Scientist: The target is a bacterial SCP2 sterol-binding domain-containing protein: MDLTEVKQIIERLERDFNPEVAKDLDVVIQYHISGEDSGDYKIRIKDRTCKIDKGIHDSPNVTISMADKTWLGLFNNTVNPMLAFTTKKIKVKGDFSLAMNIQKIFTP

The starting nanobody, numbered sequentially along its chain, is: QVQLVESGGGSVQPGGSLRLSCVVSGYIGNIIYYGWFRQVPGKGLEWVSGIWVRSGSKYYADSVKGRFTISQDNAKNTVYLQMNSLKPEDTAMYYCAAAFRDRSTGEYNAYWGKGTQVTVSS

Predicted complex (target, then binder):
Amino acid sequence: MDLTEVKQIIERLERDFNPEVAKDLDVVIQYHISGEDSGDYKIRIKDRTCKIDKGIHDSPNVTISMADKTWLGLFNNTVNPMLAFTTKKIKVKGDFSLAMNIQKIFTP
Amino acid sequence: QVQLVESGGGSVQPGGSLRLSCVVSGYIGNIIYYGWFRQVPGKGLEWVSGIWVRSGSKYYADSVKGRFTISQDNAKNTVYLQMNSLKPEDTAMYYCAAAFRDRSTGEYNAYWGKGTQVTVSS
Repeated sequence: MDLTEVKQIIERLERDFNPEVAKDLDVVIQYHISGEDSGDYKIRIKDRTCKIDKGIHDSPNVTISMADKTWLGLFNNTVNPMLAFTTKKIKVKGDFSLAMNIQKIFTP
Repeated sequence: QVQLVESGGGSVQPGGSLRLSCVVSGYIGNIIYYGWFRQVPGKGLEWVSGIWVRSGSKYYADSVKGRFTISQDNAKNTVYLQMNSLKPEDTAMYYCAAAFRDRSTGEYNAYWGKGTQVTVSS
């Protein structure tokens, strides 16, 4: 049902990665998560595969920053992504088009 | 100095129509996204509709699909919201927002208008 921990988000992303949507991608997505369940996560997408590790990448294509509760809310459908973005609960730097397509990449 | 000005609000009976406009001025960069949001007094802000400027892709909240249409005139830096078949629950202050890329930081930011009131009642 509803996710309560960031590790469940990571598990969901790994489960729901869609290689066909990602077939032409060679990118790194950097997440900076603040709050009680904070952490930095880098998602390497290349050759129709996805690897998610803790840490900070030297040169990500896009960096997305938000509180843990905001990230959970996105997956629990209690947070609207465009409202969160326009009210600065989600900050985006770099390739905005890639950020917009993340949900498609991680939809089975 | 970026300014967003909404207009077109007013009072209308249930089943009526209104067309909102939002004009963005004072910015020399490229707008990437327009959004319409609304707020009922005592409730949180709700996303209503959005349009991606370059692709023209349009999105709607489920509560307004089939009744509202978003459109843009990029030559005038203007976004519109055509609201048909209005219901009392559509009564709210309607705000537009426009998103831009900050050239110095690479971050994306949004600017908001002051809102225009829509009232649907008999």

Colleague: All structures and effects here are computed, not measured by experiment.

Scientist: How does the nanobody with Tyr108Asn bind compared with the starting design?

Colleague: It is predicted to bind much more tightly, and becomes the template, the best design so far. In CDR3, Tyr108 lay against target Phe85, Val92 and Phe96 and hydrogen-bonded to the Gly94 backbone. Asn keeps both phenylalanine contacts and a main-chain bond to Val92, while its side chain bonds to the backbone of Phe85, Ile90 and Val92. A compact amide probably suits these exposed backbone groups better than a ring.

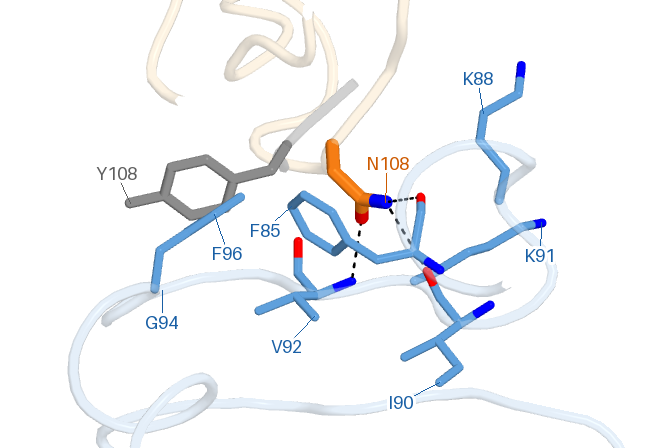
Tyr108Asn near target Phe85, Ile90, Val92 and Phe96, with the old side chain gray, the new one orange and target residues blue. Only one of the repeated predictions is pictured each time, with dashes for its possible hydrogen bonds; the description keeps to bonds found in a majority of the models.

Scientist: What does Arg101Lys+Asn108Tyr do to binding?

Colleague: Decline, predicted to be large. Restoring Tyr108 gives up the amide's hydrogen bonds. Arg101, also in CDR3, bonded to the target's Gly94 backbone and touched Phe96, whereas Lys makes no lasting contact. Either loss could matter, and the template keeps Arg101 and Asn108.

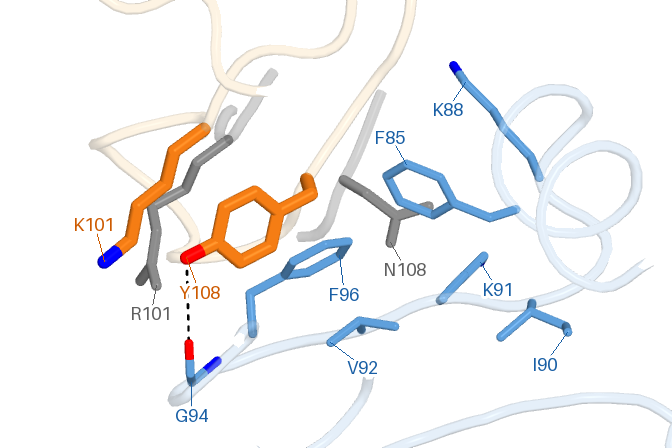
Asn108Tyr and Arg101Lys with target Phe85, Val92, Gly94 and Phe96.

Scientist: Does Ile32Val+Tyr33Ile+Ala99Val+Arg101Met loosen the nanobody's hold?

Colleague: Yes, the predicted hold is reduced. In CDR1, Val32 keeps target Phe96 but loses Phe85, and residue 33 shifts from Met82 to Phe85. Val99 in CDR3 adds target Thr86. Met101 rests on target Val92 and Phe96 but cannot replace arginine's hydrogen bond to Gly94, one possible cost among several.

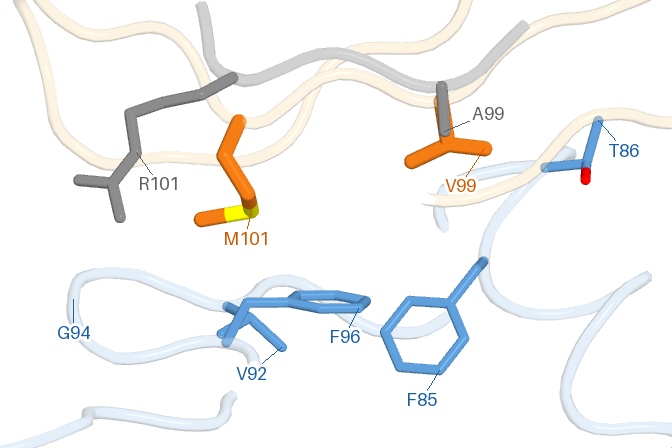
Arg101Met and Ala99Val with target Phe85, Thr86, Val92, Gly94 and Phe96.

Scientist: How does Ile31Leu+Trp52Leu+Ala99Val+Gly106Asp compare with the template?

Colleague: It is predicted to bind more tightly, and all four mutations enter the template. In CDR2, Trp52 touched target Met82 and Met100, while Leu sits against Phe96, Ser97 and Met100. The nanobody's Tyr33 now reaches Phe96 and Met100, and its Tyr59 reaches Met100, perhaps because the smaller leucine makes room. Val99 adds target Phe96 to its Phe85 contact. In CDR3, Gly106 only grazed the target, whereas Asp rests on Lys93 and pairs its backbone with Gly94. Residue 31 makes no lasting contact either way. No single mutation can take the credit.

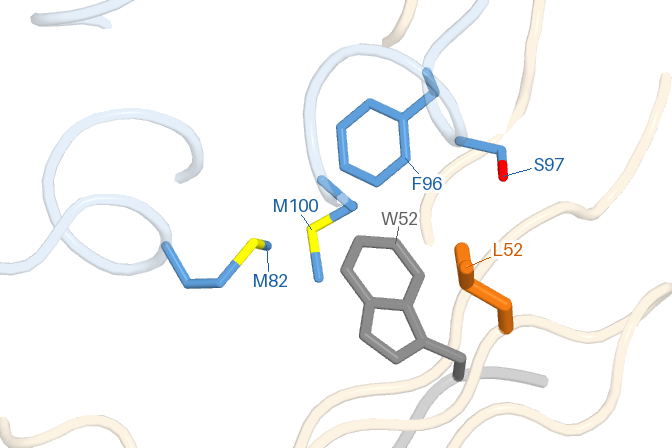
Trp52Leu with target Met82, Phe96, Ser97 and Met100.

Scientist: What is the verdict on Gly29Glu+Arg101Lys+Asp106Gly+Asn109Thr?

Colleague: Decline, by prediction. Lys101 keeps the bond to target Gly94 this time. Gly106 keeps its backbone pairing too, but loses the contact with target Lys93, whose positive charge may suit Asp. Residue 29 stays off the interface and residue 109 only brushes it, so the Lys93 contact is the visible loss, though not a proven cause.

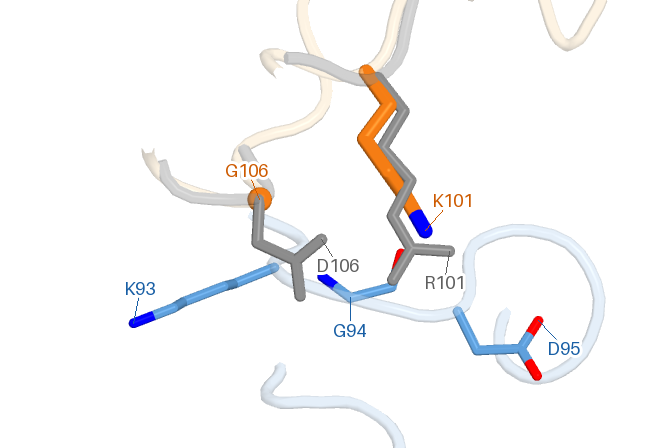
Asp106Gly and Arg101Lys with target Lys93, Gly94 and Asp95.

Scientist: Does Ile32Val+Leu52Val+Tyr59Trp+Asn108Gln weaken the grip?

Colleague: Yes, the modelled grip is weaker. Val32 still meets target Phe96, Val52 loses Ser97, and Trp59 in CDR2 adds Lys104. Gln108 bonds to the target backbone at Phe85, Ile90 and Val92, but moves toward Lys88, giving up Phe96, Gly94 and the main-chain pairing with Val92. Its extra carbon may displace the loop, although the other mutations could contribute.

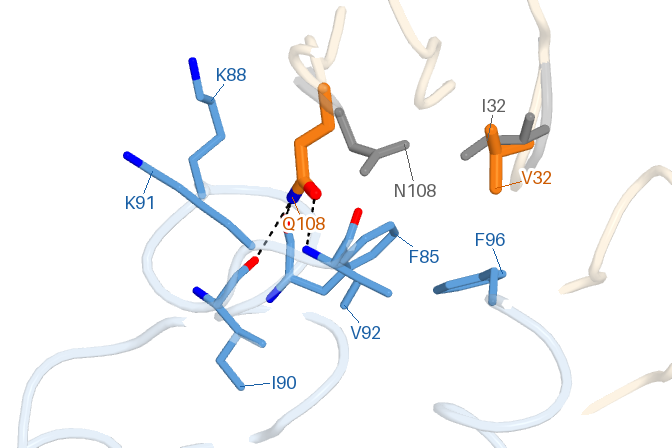
Asn108Gln and Ile32Val with target Phe85, Lys88, Val92 and Phe96, the old binder laid onto the new pose.

Scientist: How well does Tyr33Ala+Tyr59Phe+Val99Met+Asn109Met bind next to the template?

Colleague: Far more weakly, as predicted, and it has no reliable placement on the target, so its contacts are unknown. In the template, Tyr33 covers target Met82, Phe96 and Met100, and Val99 fits against Phe85 and Phe96. Removing the ring while lengthening residue 99 could spoil that hydrophobic fit.

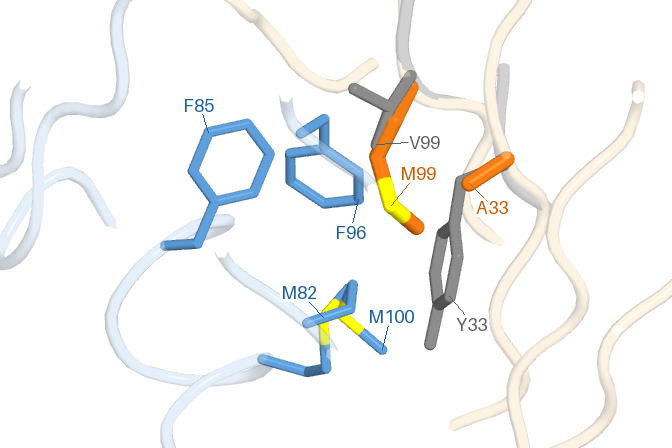
Val99Met and Tyr33Ala with target Met82, Phe85, Phe96 and Met100.

Scientist: Sum up the effect of Arg101Gly+Asn108Phe.

Colleague: Decline, and a steep one in the prediction. Gly101 has no side chain to reach target Gly94. Phe108 spreads over target Phe85, Val92, Lys93, Gly94 and Phe96, but makes none of asparagine's hydrogen bonds. Broader contact apparently does not make up for the polar bonds lost at the two positions.

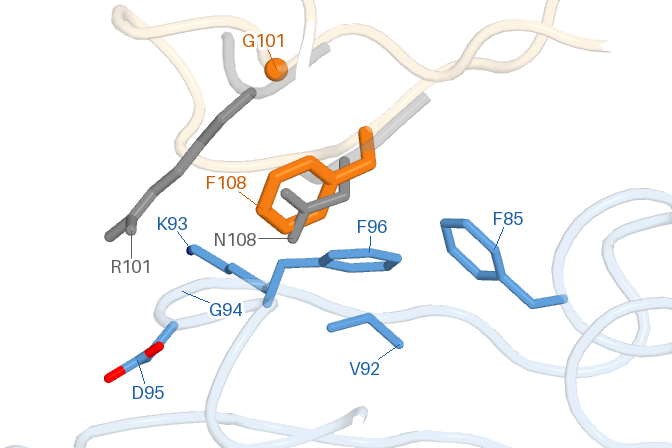
Asn108Phe and Arg101Gly with target Phe85, Phe96 and the stretch from Val92 to Asp95.

Scientist: Is the hold reduced by Tyr33Phe+Leu52Gln+Glu107Arg+Ala110Asp?

Colleague: Yes, the expected hold is greatly reduced, with no dependable binding arrangement. Judging from the template, Gln52 would put a polar group against target Phe96 and Met100, Asp110 would put a charge where a methyl meets Thr86, and Arg107 would lie near the like-charged Lys93. Phe33 also lacks tyrosine's hydroxyl. These possible costs cannot be separated.

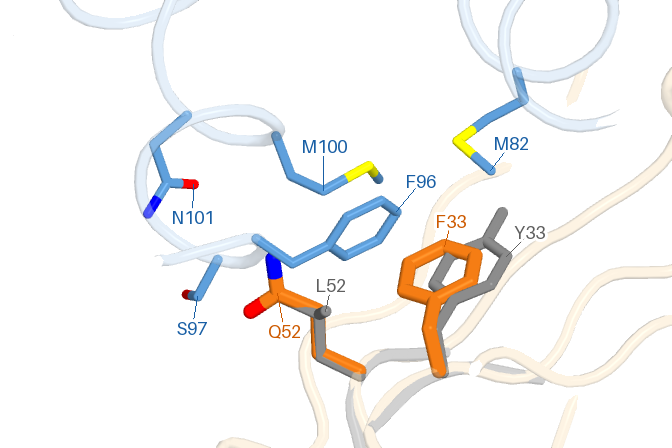
Tyr33Phe and Leu52Gln with target Met82, Phe96 and Met100, the variant laid onto the earlier design's pose.

Scientist: How does Arg101Leu alone compare with the template?

Colleague: It is predicted to bind much more weakly. Arg lay against target Gly94 and bonded to its backbone, while Leu only skims Val92. The nanobody's Asp106 and Asn108 also lose their main-chain bonds to target Gly94 and Val92, despite new hydrogen bonds elsewhere. This single mutation suggests that arginine's long hydrogen-bond donor helps seat the whole CDR3 loop.

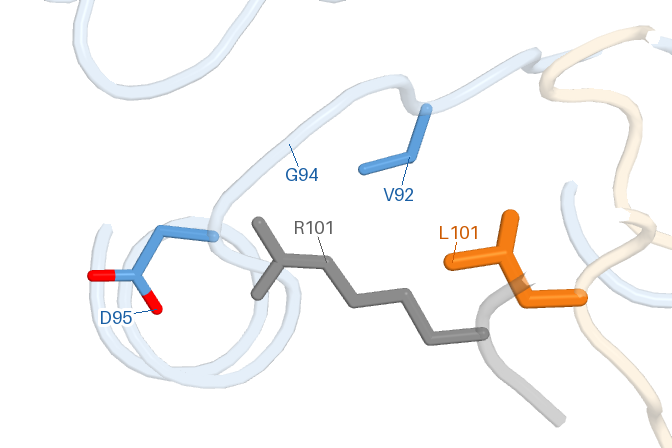
Arg101Leu with target Val92, Gly94 and Asp95.

Scientist: A verdict on the consequence of Tyr33Lys+Val99Leu?

Colleague: Decline, computed to be severe, with no trustworthy docked structure. Lys33 would bring a charge to the hydrophobic patch of target Met82, Phe96 and Met100 that tyrosine covers. Leu99 might crowd target Phe85 and Phe96, where valine fits. Both explanations are inferences from the template.

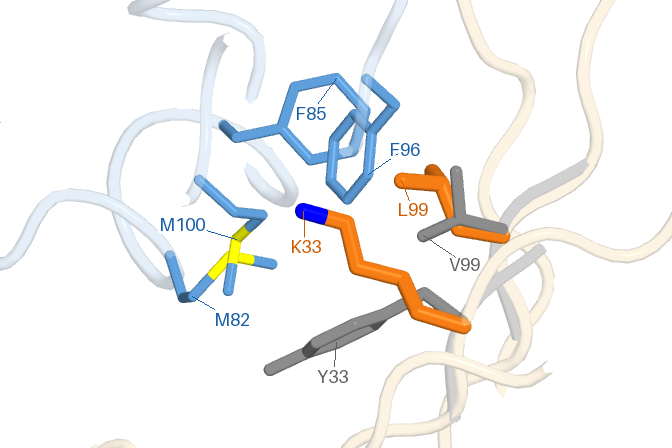
Tyr33Lys and Val99Leu with target Met82, Phe85, Phe96 and Met100, the variant laid onto the earlier design's pose.

Scientist: Does Tyr59Leu lessen the hold?

Colleague: Yes, the predicted hold is lessened. Both side chains touch target Met100, so the contacts do not explain the difference. Tyrosine's broad ring or its hydroxyl may offer something that leucine lacks.

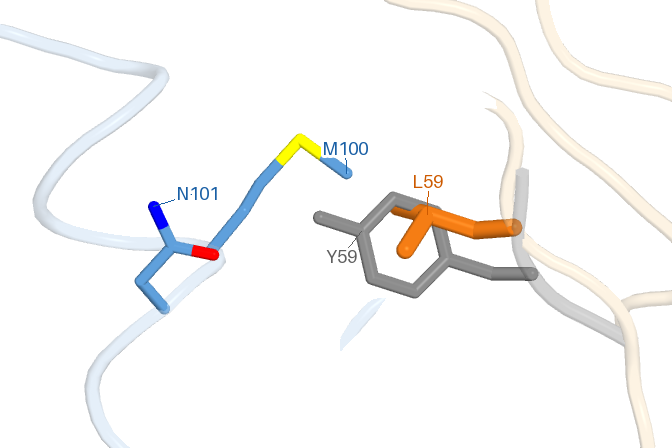
Tyr59Leu with target Met100 and Asn101.

Scientist: How does the Asn109Tyr+Ala110Ser design bind relative to the template?

Colleague: Much more weakly, according to the prediction. In CDR3, Ser110 keeps alanine's contact with target Thr86 and adds a bond to its backbone, while Tyr109 loses a faint touch on Phe85. Farther away, the nanobody's Tyr33 loses target Phe96 and Met100, and its Val99 loses Phe96. The new hydrogen bond seems a poor trade for that packing.

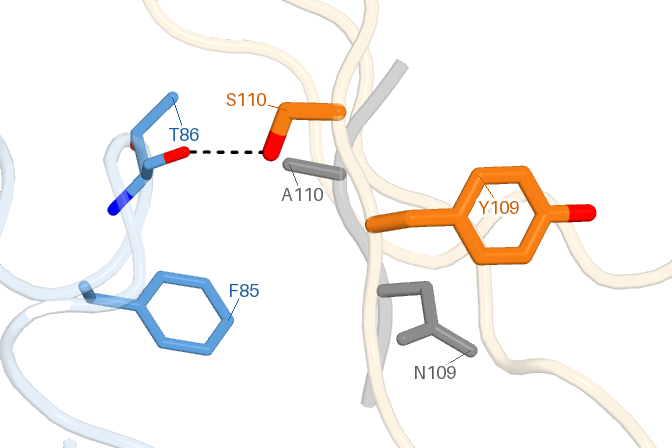
Ala110Ser and Asn109Tyr with target Phe85 and Thr86.

Scientist: And Leu52Phe+Asn108Tyr?

Colleague: Decline, predicted to be large. Tyr108 keeps a bond to target Gly94 but loses those to Val92. Phe52 keeps target Phe96 and Met100 but loses Ser97, and the nanobody's Tyr33 and Tyr59 both come away from Met100. Either new ring may be too bulky for close seating.

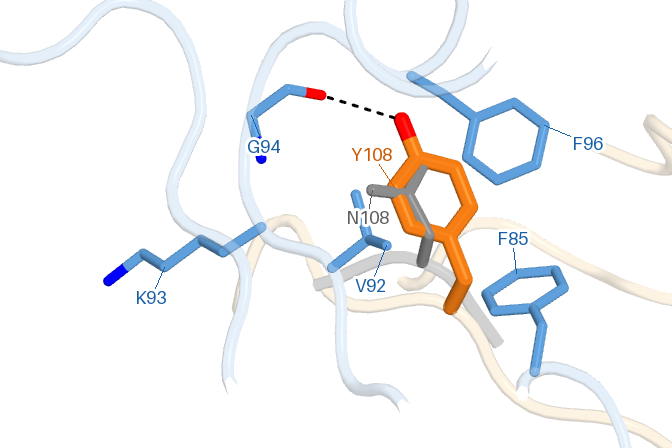
Asn108Tyr with target Phe85, Val92, Lys93, Gly94 and Phe96.

Scientist: Does Ile32Val+Lys58Thr reduce the hold?

Colleague: No, the predicted hold becomes firmer, and this design is the new template. Val32 meets target Phe96 just as Ile did, and residue 58 in CDR2 has no lasting target contact as Lys or Thr. The nanobody's Leu52 even loses its Phe96 contact. The contacts do not account for the gain, and Val32 also appeared in designs that fared worse, so neither mutation can be credited alone.

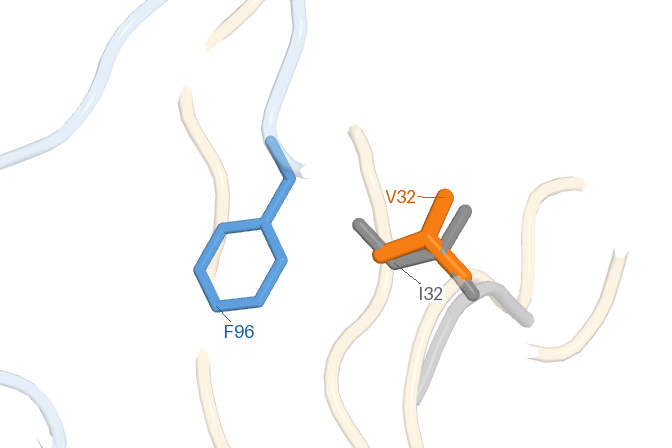
Ile32Val with target Phe96.

Scientist: How does Tyr33Phe+Ala110Gly measure up to this template?

Colleague: It is expected to bind far more weakly. Phe33 retains target Met82, Phe96 and Met100, but Gly110 loses Thr86 and only grazes Phe85. Removing alanine's methyl may leave a gap and loosen the loop, although the missing hydroxyl at residue 33 could also matter.

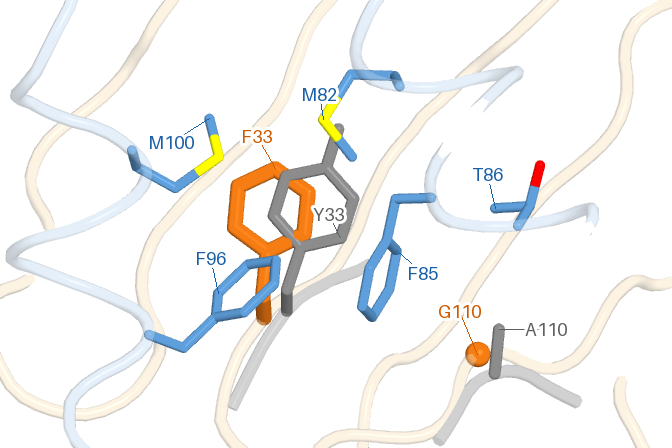
Tyr33Phe and Ala110Gly with target Met82, Phe85, Thr86, Phe96 and Met100.

Scientist: Which word describes the effect of Tyr33Arg+Leu52Phe+Asp106Pro+Ala110Met?

Colleague: Decline, a large predicted one, and the nanobody cannot be placed with confidence. Proline has no backbone NH and restricts the loop, which could disrupt residue 106's pairing with target Gly94. Arg33 would add charge to the hydrophobic patch, while Phe52 and Met110 would add bulk near target Met100 and Thr86. Any of these might be responsible.

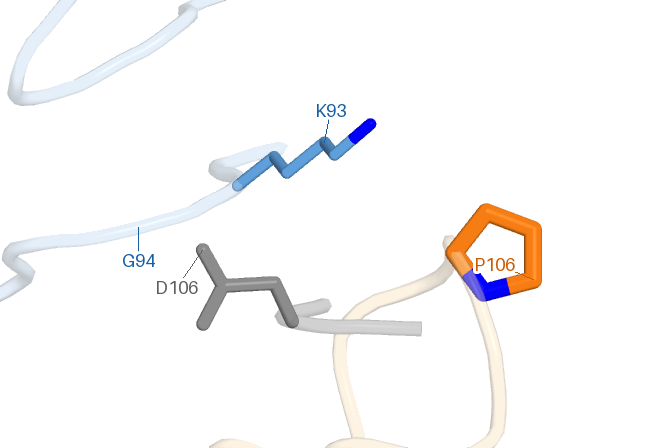
Asp106Pro with target Lys93 and Gly94, the variant laid onto the earlier design's pose.

Scientist: Does Leu52Tyr+Thr105Ser slacken the hold?

Colleague: Yes, the modelled hold is much reduced. Tyr52 touches target Ser97 and Met100 as Leu did, and residue 105 in CDR3 just brushes target Lys93 either way. But the nanobody's Tyr33 and Tyr59 both lose target Met100. They also lacked that contact with Trp52 or Phe52, which suggests that a ring here keeps its neighbors away.

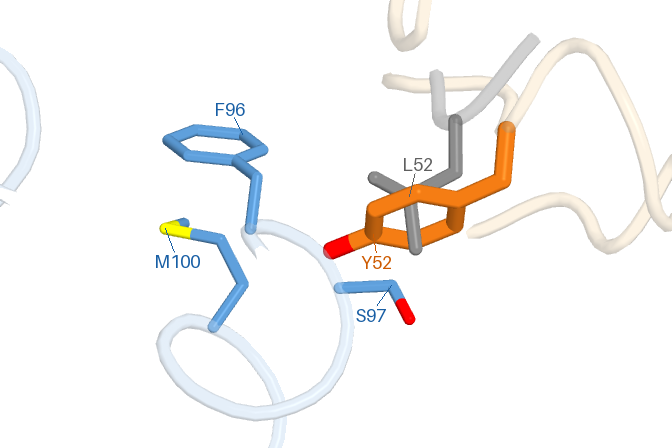
Leu52Tyr with target Phe96, Ser97 and Met100.

Scientist: Which design is best overall?

Colleague: The one carrying Ile31Leu+Ile32Val+Trp52Leu+Lys58Thr+Ala99Val+Gly106Asp+Tyr108Asn. It has a confidently modelled interface and is predicted to bind far better than the start. Its sequence is: QVQLVESGGGSVQPGGSLRLSCVVSGYIGNLVYYGWFRQVPGKGLEWVSGILVRSGSTYYADSVKGRFTISQDNAKNTVYLQMNSLKPEDTAMYYCAAVFRDRSTDENNAYWGKGTQVTVSS

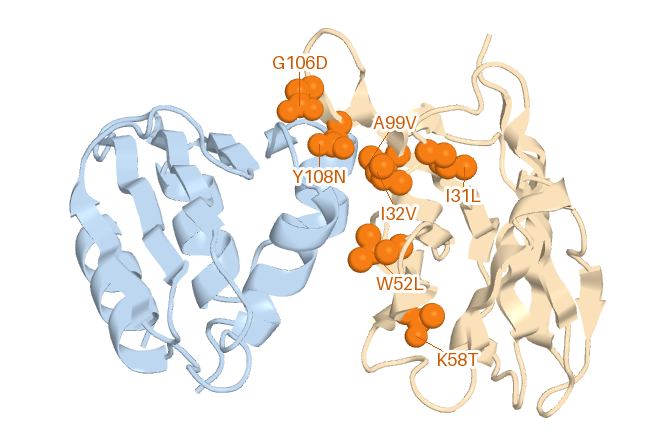
The whole final complex, with the target pale blue, the binder pale orange and side chains that differ from the start as orange spheres.

Scientist: What does this target want from a binder?

Colleague: The predictions favor hydrophobic cover for its helices, at Met82, Leu83, Phe85, Thr86, Phe96 and Met100. The nanobody supplies Tyr33 across the patch, modest aliphatic side chains at Val32, Leu52 and Val99, and a small Ala110 against target Thr86. Its Tyr59 touches target Met100 and, in the final model, hydrogen-bonds to Asn101. Framework residues Phe37, Leu45, Trp47 and Trp112 complete the cover of target Met82, Leu83 and Thr86.

They also favor hydrogen-bond partners for the target backbone from Val92 to Gly94: a short amide at nanobody position 108, arginine at 101, and main-chain pairing from Asp106. Single mutations support Asn108, Arg101 and Tyr59, while the other preferences rest on combinations or contacts alone. The predictions argue against rings at 52 or 108, nonpolar replacements at 101, and exchanging Tyr33 or Ala110, especially for a charged residue.